Nanobody variants against an HTH LytTR-type domain-containing protein

The target, an HTH LytTR-type domain-containing protein: MKTIISMNTFTKSIIPEKLIYNYGKKAVEFNNIKYIESFAGNYSMIRLNGKGYICSSFTLKHYTSKLEGRCNFFLARKGLLLNLEFIQEIVDEKGVKSVRLSTGEVFKLSRRLGSRLIDYLNEN

The starting nanobody (VHH): QLQLVESGGGLVQAGGSLRLSCTASGSSDIMGWFRQGPGKEREFVAYILWDGGNTYYADSVKGRFTISRDNAKNTLYLQMNSLKSEDTAVYYCAAAEIKYEFELVWGKGTRVTVSS

Predicted starting complex, target first:
């Protein structure tokens, strides 16, 4: 296992934006969303910081189109949109790259999108 | 507010079977099971839509677990076969509407312990 990137914090100037949900009755800042992943083909599951999940009738492409490159979100593999603020490290194990979040989740990266993520993180 | 109550947890030997139930106080568009093992984050297990035809399973449980629902009784089931020690967790029933963005509603959980 080789550590490729190690981060304590990801610092990037952004304007805080919110996801309005529950028929407009609740809001969460996008910086409190850890990741968004494809769920059941056409749905998305939104993982909150803490114990919450939001089930969405929108596809992951909807969120990628809104968030990638703007709100610290990055498509790390097919079906996974990561919030870069939660990345703790990226490791390589026999050519397979994985990202570990500060909260302990580990995701395998695709070759192409993983390389794009690493290049992005090295430039910022 | 939708209420979810799980039951059917217990101690079972590896290779055994157990059936979990979750009674809901009303209907919902999607119901599912999550679990939280010792020292781990809560993770997805399975879901089922209200029509009963669309199901999805985490890779770790495919072929061993079967989700089903009885809409007349507002009851969700999880049949767990070929249980492994890695399946030891508190199992949570969850439900949501699939309209725009809705937070999952959780049950209290039922404990499953798989002994080797």

The site consists mostly of strands and adjoining loops, around target residues L19–K26, F39–R47 and Y53–F58. Binder residues 100–104 run along it, forming backbone hydrogen bonds, while other binder side chains rest against target F39 and Y53. Numbering is sequential along each chain and follows no antibody scheme.

All structures and binding effects here are computed, not measured, and may be mistaken. Each step modifies the current lead, initially the starting nanobody.

Q: Binder E101 touches target L19, Y21, I54, S56 and F58 and hydrogen-bonds to N22 and Y63. Binder L104 lies against target Y53, pairing with its backbone. Is E101→V/L104→H affinity-enhancing, affinity-reducing or neutral?

A: Strongly affinity-reducing, in the prediction. No reliable bound arrangement emerges. Valine cannot keep the bond to target Y63, a plausible cost, but either mutation could be responsible.

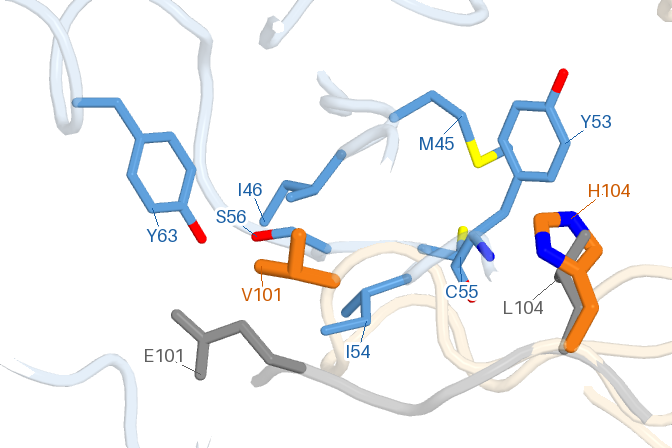
E101→V/L104→H overlaid on the earlier pose, with old side chains gray, new ones orange and target residues, including Y53 and Y63, blue. In every panel, a dashed line is a polar contact in that particular model; the discussion ignores those that don't recur across predictions.

Q: Binder F102 contacts target N22 and Y23 and pairs with the C55 backbone, while binder L104 meets target Y53. Does F102→R/L104→A strengthen or weaken the complex?

A: It is predicted to weaken it. The binder's placement becomes uncertain, perhaps because both positions give up hydrophobic surface.

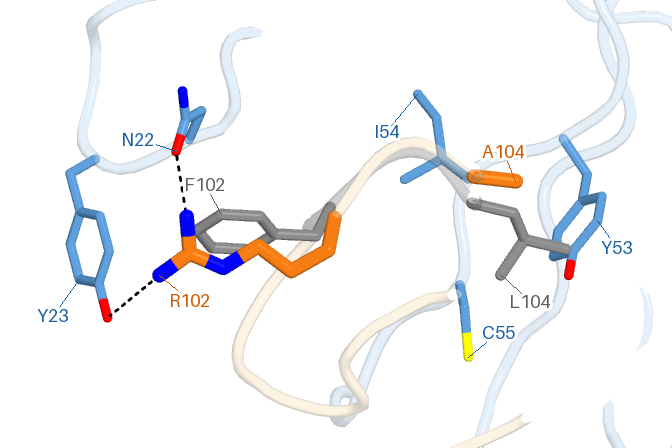
F102→R/L104→A beside target N22, Y23 and Y53.

Q: E101→W/E103→I replaces the binder glutamate bonded to target Y63 and the one salt-bridged to target K26. Which binds more tightly, this variant or the current lead?

A: The current lead, by a wide predicted margin. The variant has no dependable pose. Tryptophan may crowd the site, and isoleucine cannot form a salt bridge.

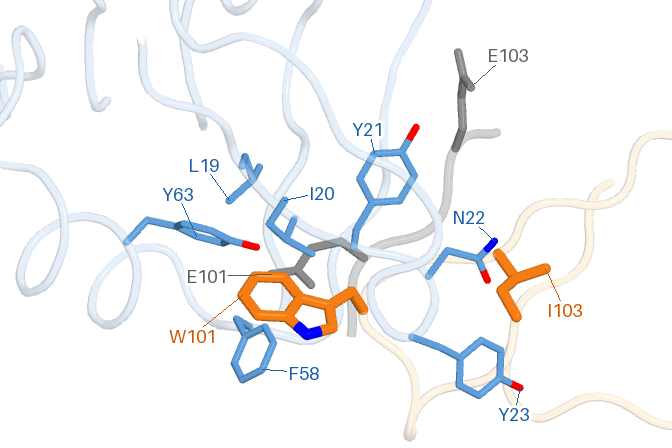
E101→W/E103→I with target Y21, F58 and Y63.

Q: Binder L49 only grazes target Y43, while binder E101 reaches target Y63. Is L49→W/E101→D predicted to strengthen or weaken binding?

A: To weaken it greatly, leaving the new contacts unclear. Aspartate keeps the charge but is one carbon shorter, so reach may matter, although the added tryptophan could also interfere.

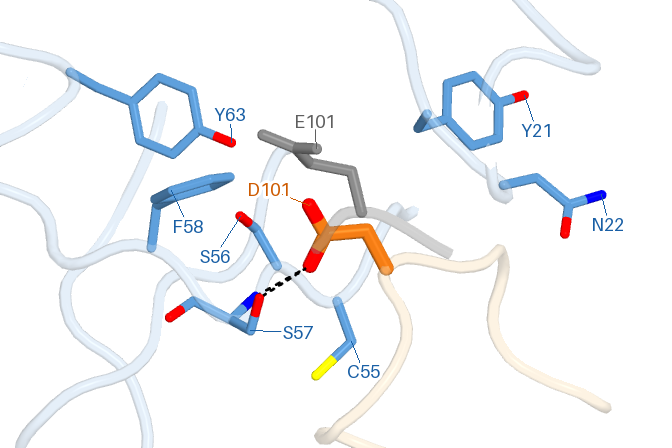
E101→D with target Y21, N22 and Y63.

Q: Binder Y100 leans on target Y23 and F58 and bonds through its backbone to S57. Binder L104 sits against target Y53. Does Y100→T/L104→D impair binding?

A: Yes, predicted binding is severely impaired. No convincing complex forms. A charge in place of leucine may suit the target's Y53 ring poorly, but the threonine's share is unknown.

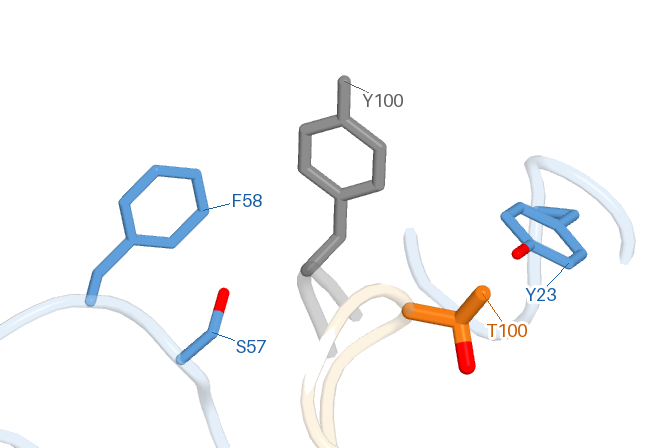
Y100→T overlaid on the earlier pose, near target Y23, S57 and F58.

Q: Binder E103 forms a salt bridge with target K26. Can I order E103→V without worrying about losing binding?

A: No, binding is expected to drop sharply. This mutation alone leaves the pose unresolved. Valine generally suits an extended backbone, so the likelier cause is the missing negative charge opposite the target's lysine.

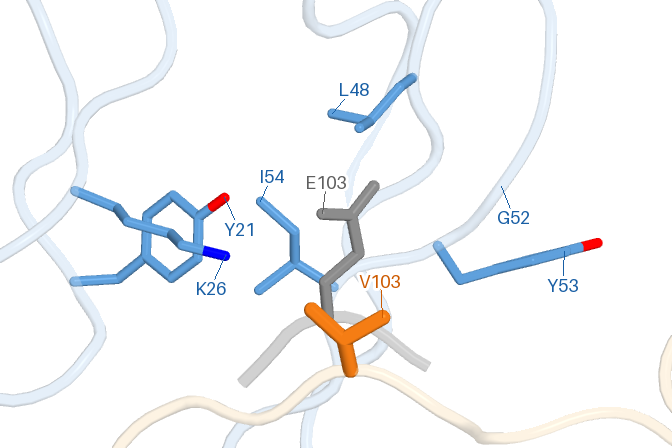
E103→V with target Y21, K26 and Y53.

Q: Binder Y47 covers target F39 and A40, and binder E101 lies among target Y21, F58 and Y63. How would you classify the effect of Y47→G/E101→M on affinity?

A: As a large predicted reduction, with no trustworthy placement. Methionine has roughly glutamate's length without its carboxylate, and glycine removes an aromatic contact. Either loss could matter.

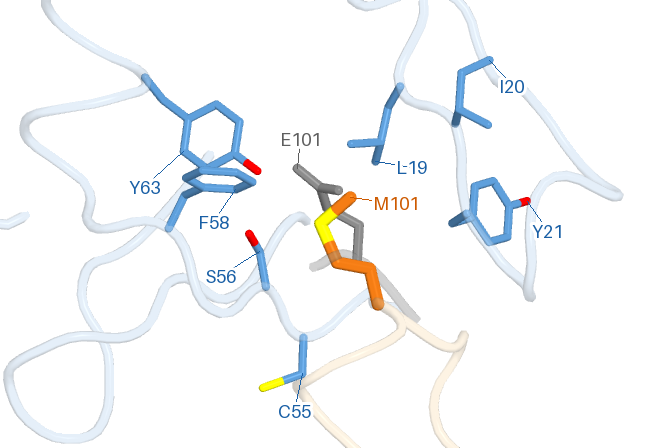
E101→M with target L19, Y21, F58 and Y63.

Q: Binder Y100 touches target Y23 and F58, and binder E103 pairs with target K26. Does Y100→N/E103→V strengthen or weaken the complex?

A: It greatly weakens the modelled complex, whose geometry becomes uncertain. E103→V already does that alone, so this says little about asparagine.

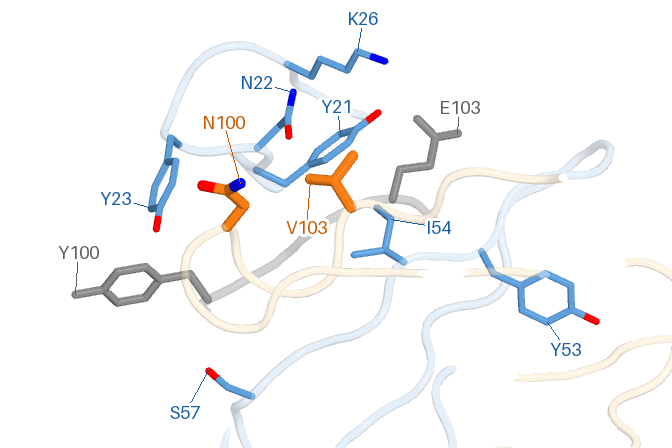
Y100→N/E103→V overlaid on the earlier pose, near target Y23, K26 and S57.

Q: Y100→G removes the binder ring resting on target Y23 and F58. Which binds more tightly, the variant or the current lead?

A: The variant is predicted to, and it becomes the current lead. Glycine keeps the backbone bonds to target S57, and binder E103 gains a hydrogen bond to target Y21. Binder I98 loses contact with target S57, as does binder E101 with target L19 and I54. Glycine's flexibility may let the backbone bond with less strain, outweighing the lost packing.

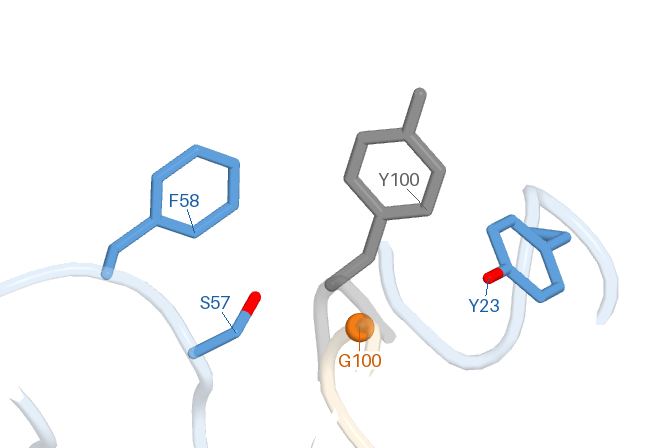
Y100→G with target Y23, S57 and F58.

Q: Binder G100 holds target S57 through its backbone alone. Is G100→K predicted to strengthen or weaken binding?

A: To weaken it. Lysine keeps those bonds and adds one to target S56, and binder E101 regains target L19 and I54. Binder E103 trades its bond to target Y21 for one to N22. These contacts do not explain the decline, though it fits a backbone that prefers glycine.

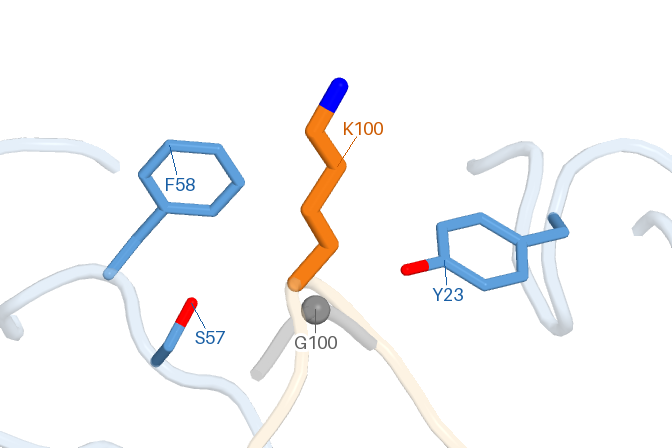
G100→K with target Y23, S57 and F58.

Q: Binder K99 makes a backbone hydrogen bond to target Y23. Does K99→V impair binding?

A: Yes, computed binding is impaired. The bond disappears and valine merely brushes target S57, although binder F44 gains contact with target F39. A side chain that branches so near the backbone may restrict the loop's shape.

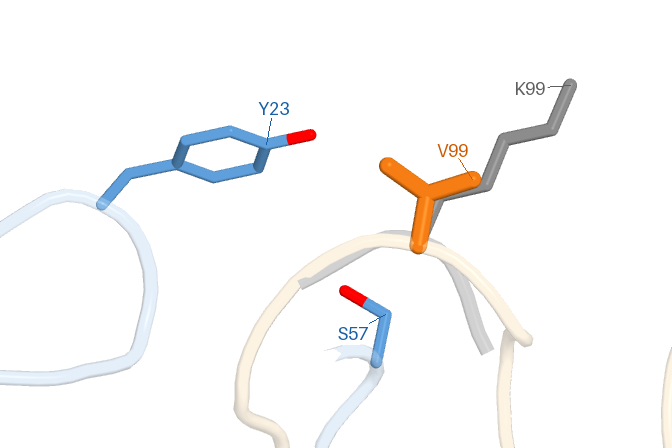
K99→V with target Y23 and S57.

Q: Binder I30 contacts target F39, and binder I98 contacts target Y43. Can I order I30→L/I98→L without worrying about losing binding?

A: Yes, binding is expected to improve, and both mutations join G100 in the current lead. The leucines keep those contacts, and binder L30 also reaches target C55. Moving the branch point outward may improve the hydrophobic fit, but neither mutation can be credited alone.

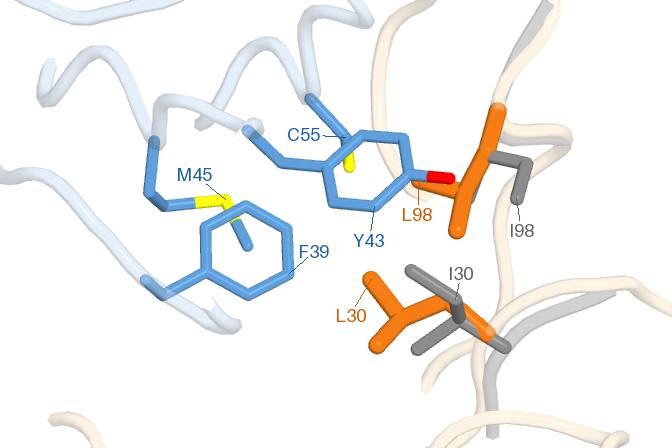
I30→L/I98→L with target F39, Y43 and C55.

Q: Binder L98 rests on target Y43, and binder G100 bonds to target S57. Is L98→G/G100→Y affinity-enhancing, affinity-reducing or neutral?

A: It is predicted to be strongly affinity-reducing. Tyrosine recovers target Y23 and F58, and binder L49 meets target Y43, but binder G98 has no stable partner. Binder K99 loses its bond to target Y23, and binder E41 loses a salt bridge to target K34. Removing leucine's packing probably compounds the cost of restoring tyrosine.

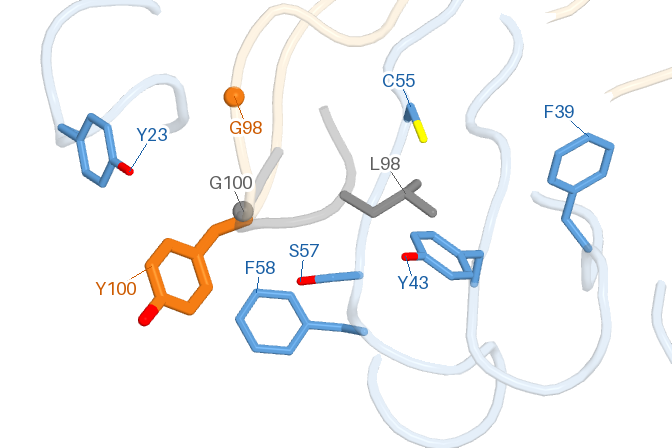
L98→G/G100→Y with target Y23, Y43 and F58.

Q: L98→I/G100→K changes the same binder residues, which face target Y43 and S57. Does it strengthen or weaken the complex?

A: It weakens the predicted complex substantially. Isoleucine still touches target Y43, while lysine bonds through its backbone to target S56 and S57 and contacts F58. Despite new hydrogen bonds elsewhere, binder E41, A96 and K99 lose target K34, C55 and Y23, respectively. Lysine is already unfavorable alone, and isoleucine may add to the cost.

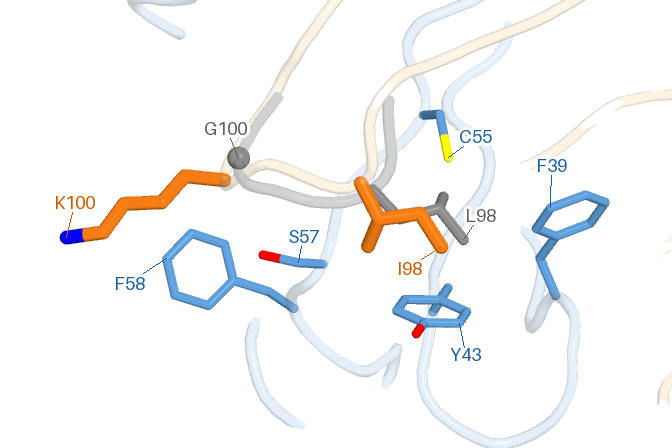
L98→I/G100→K with target Y43, S57 and F58.

Q: Binder E103 engages target Y21 and K26, and binder L104 lies along target Y53. Which binds more tightly, E103→M/L104→Q or the current lead?

A: The current lead is predicted to bind far more tightly. The variant cannot be placed reliably. Losing the salt bridge fits the E103→V result, and polar glutamine may also pack less well than leucine.

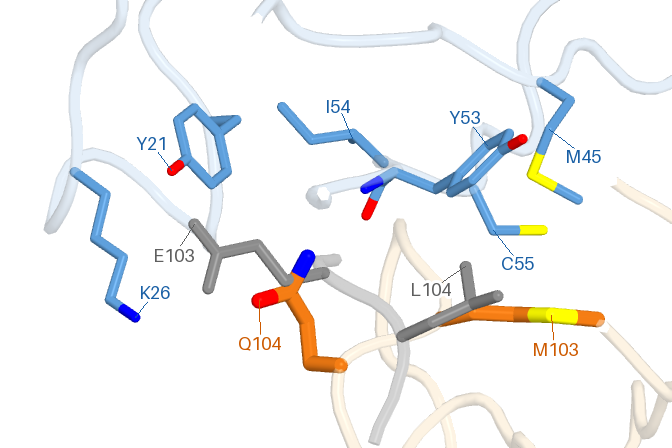
E103→M/L104→Q overlaid on the earlier pose, near target Y21, K26 and Y53.

Q: Binder Y47 touches target F39, while binder F102 meets target N22 and Y23 and bonds to the C55 backbone. Is Y47→V/F102→M predicted to strengthen or weaken binding?

A: To strengthen it, making this the current lead. Both replacements keep those contacts. Binder E97 gains a hydrogen bond to target Y23 as binder K99 loses its own. Binder E101 exchanges target S56 for L19 and I54, and binder A96 leaves target C55. Slimmer side chains may let the interface settle, though their separate contributions are unknown.

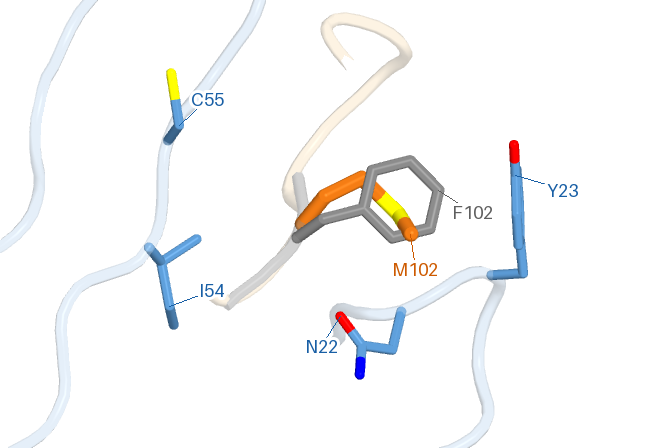
F102→M with target N22, Y23 and C55.

The best design overall carries I30→L/Y47→V/I98→L/Y100→G/F102→M. Its interface is confidently modelled, and it is predicted to bind far better than the starting nanobody.

Its sequence: QLQLVESGGGLVQAGGSLRLSCTASGSSDLMGWFRQGPGKEREFVAVILWDGGNTYYADSVKGRFTISRDNAKNTLYLQMNSLKSEDTAVYYCAAAELKGEMELVWGKGTRVTVSS

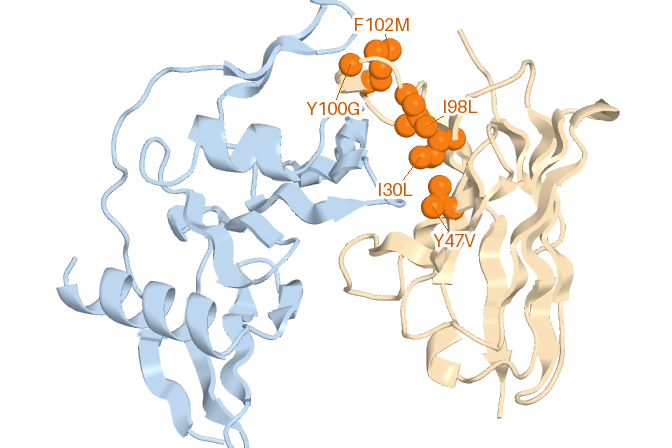
The final complex, with the target pale blue, the binder pale orange and side chains that differ from the start as orange spheres.

Q: What does this target want from a binder?

A: The predictions favor a loop whose backbone at binder positions 100, 101, 102 and 104 pairs with target S57, N22, C55 and Y53, respectively. They prefer glycine to tyrosine or lysine at 100, lysine to valine at 99, and a negative charge at 103, opposite target K26. They also support binder E101 reaching target Y63 and binder L104 against target Y53, although that evidence comes only from paired mutations.

Around this core, the favored combination is hydrophobic and moderately sized: binder L30 and V47 on target F39, binder L98 on target Y43, and binder M102 by target N22 and Y23. Binder F34, F44 and W106 add aromatic contacts but are never varied. The predictions argue against replacing the glutamate at 101 or 103, making 104 small or polar, or adding bulk at 100 simply to gain contacts.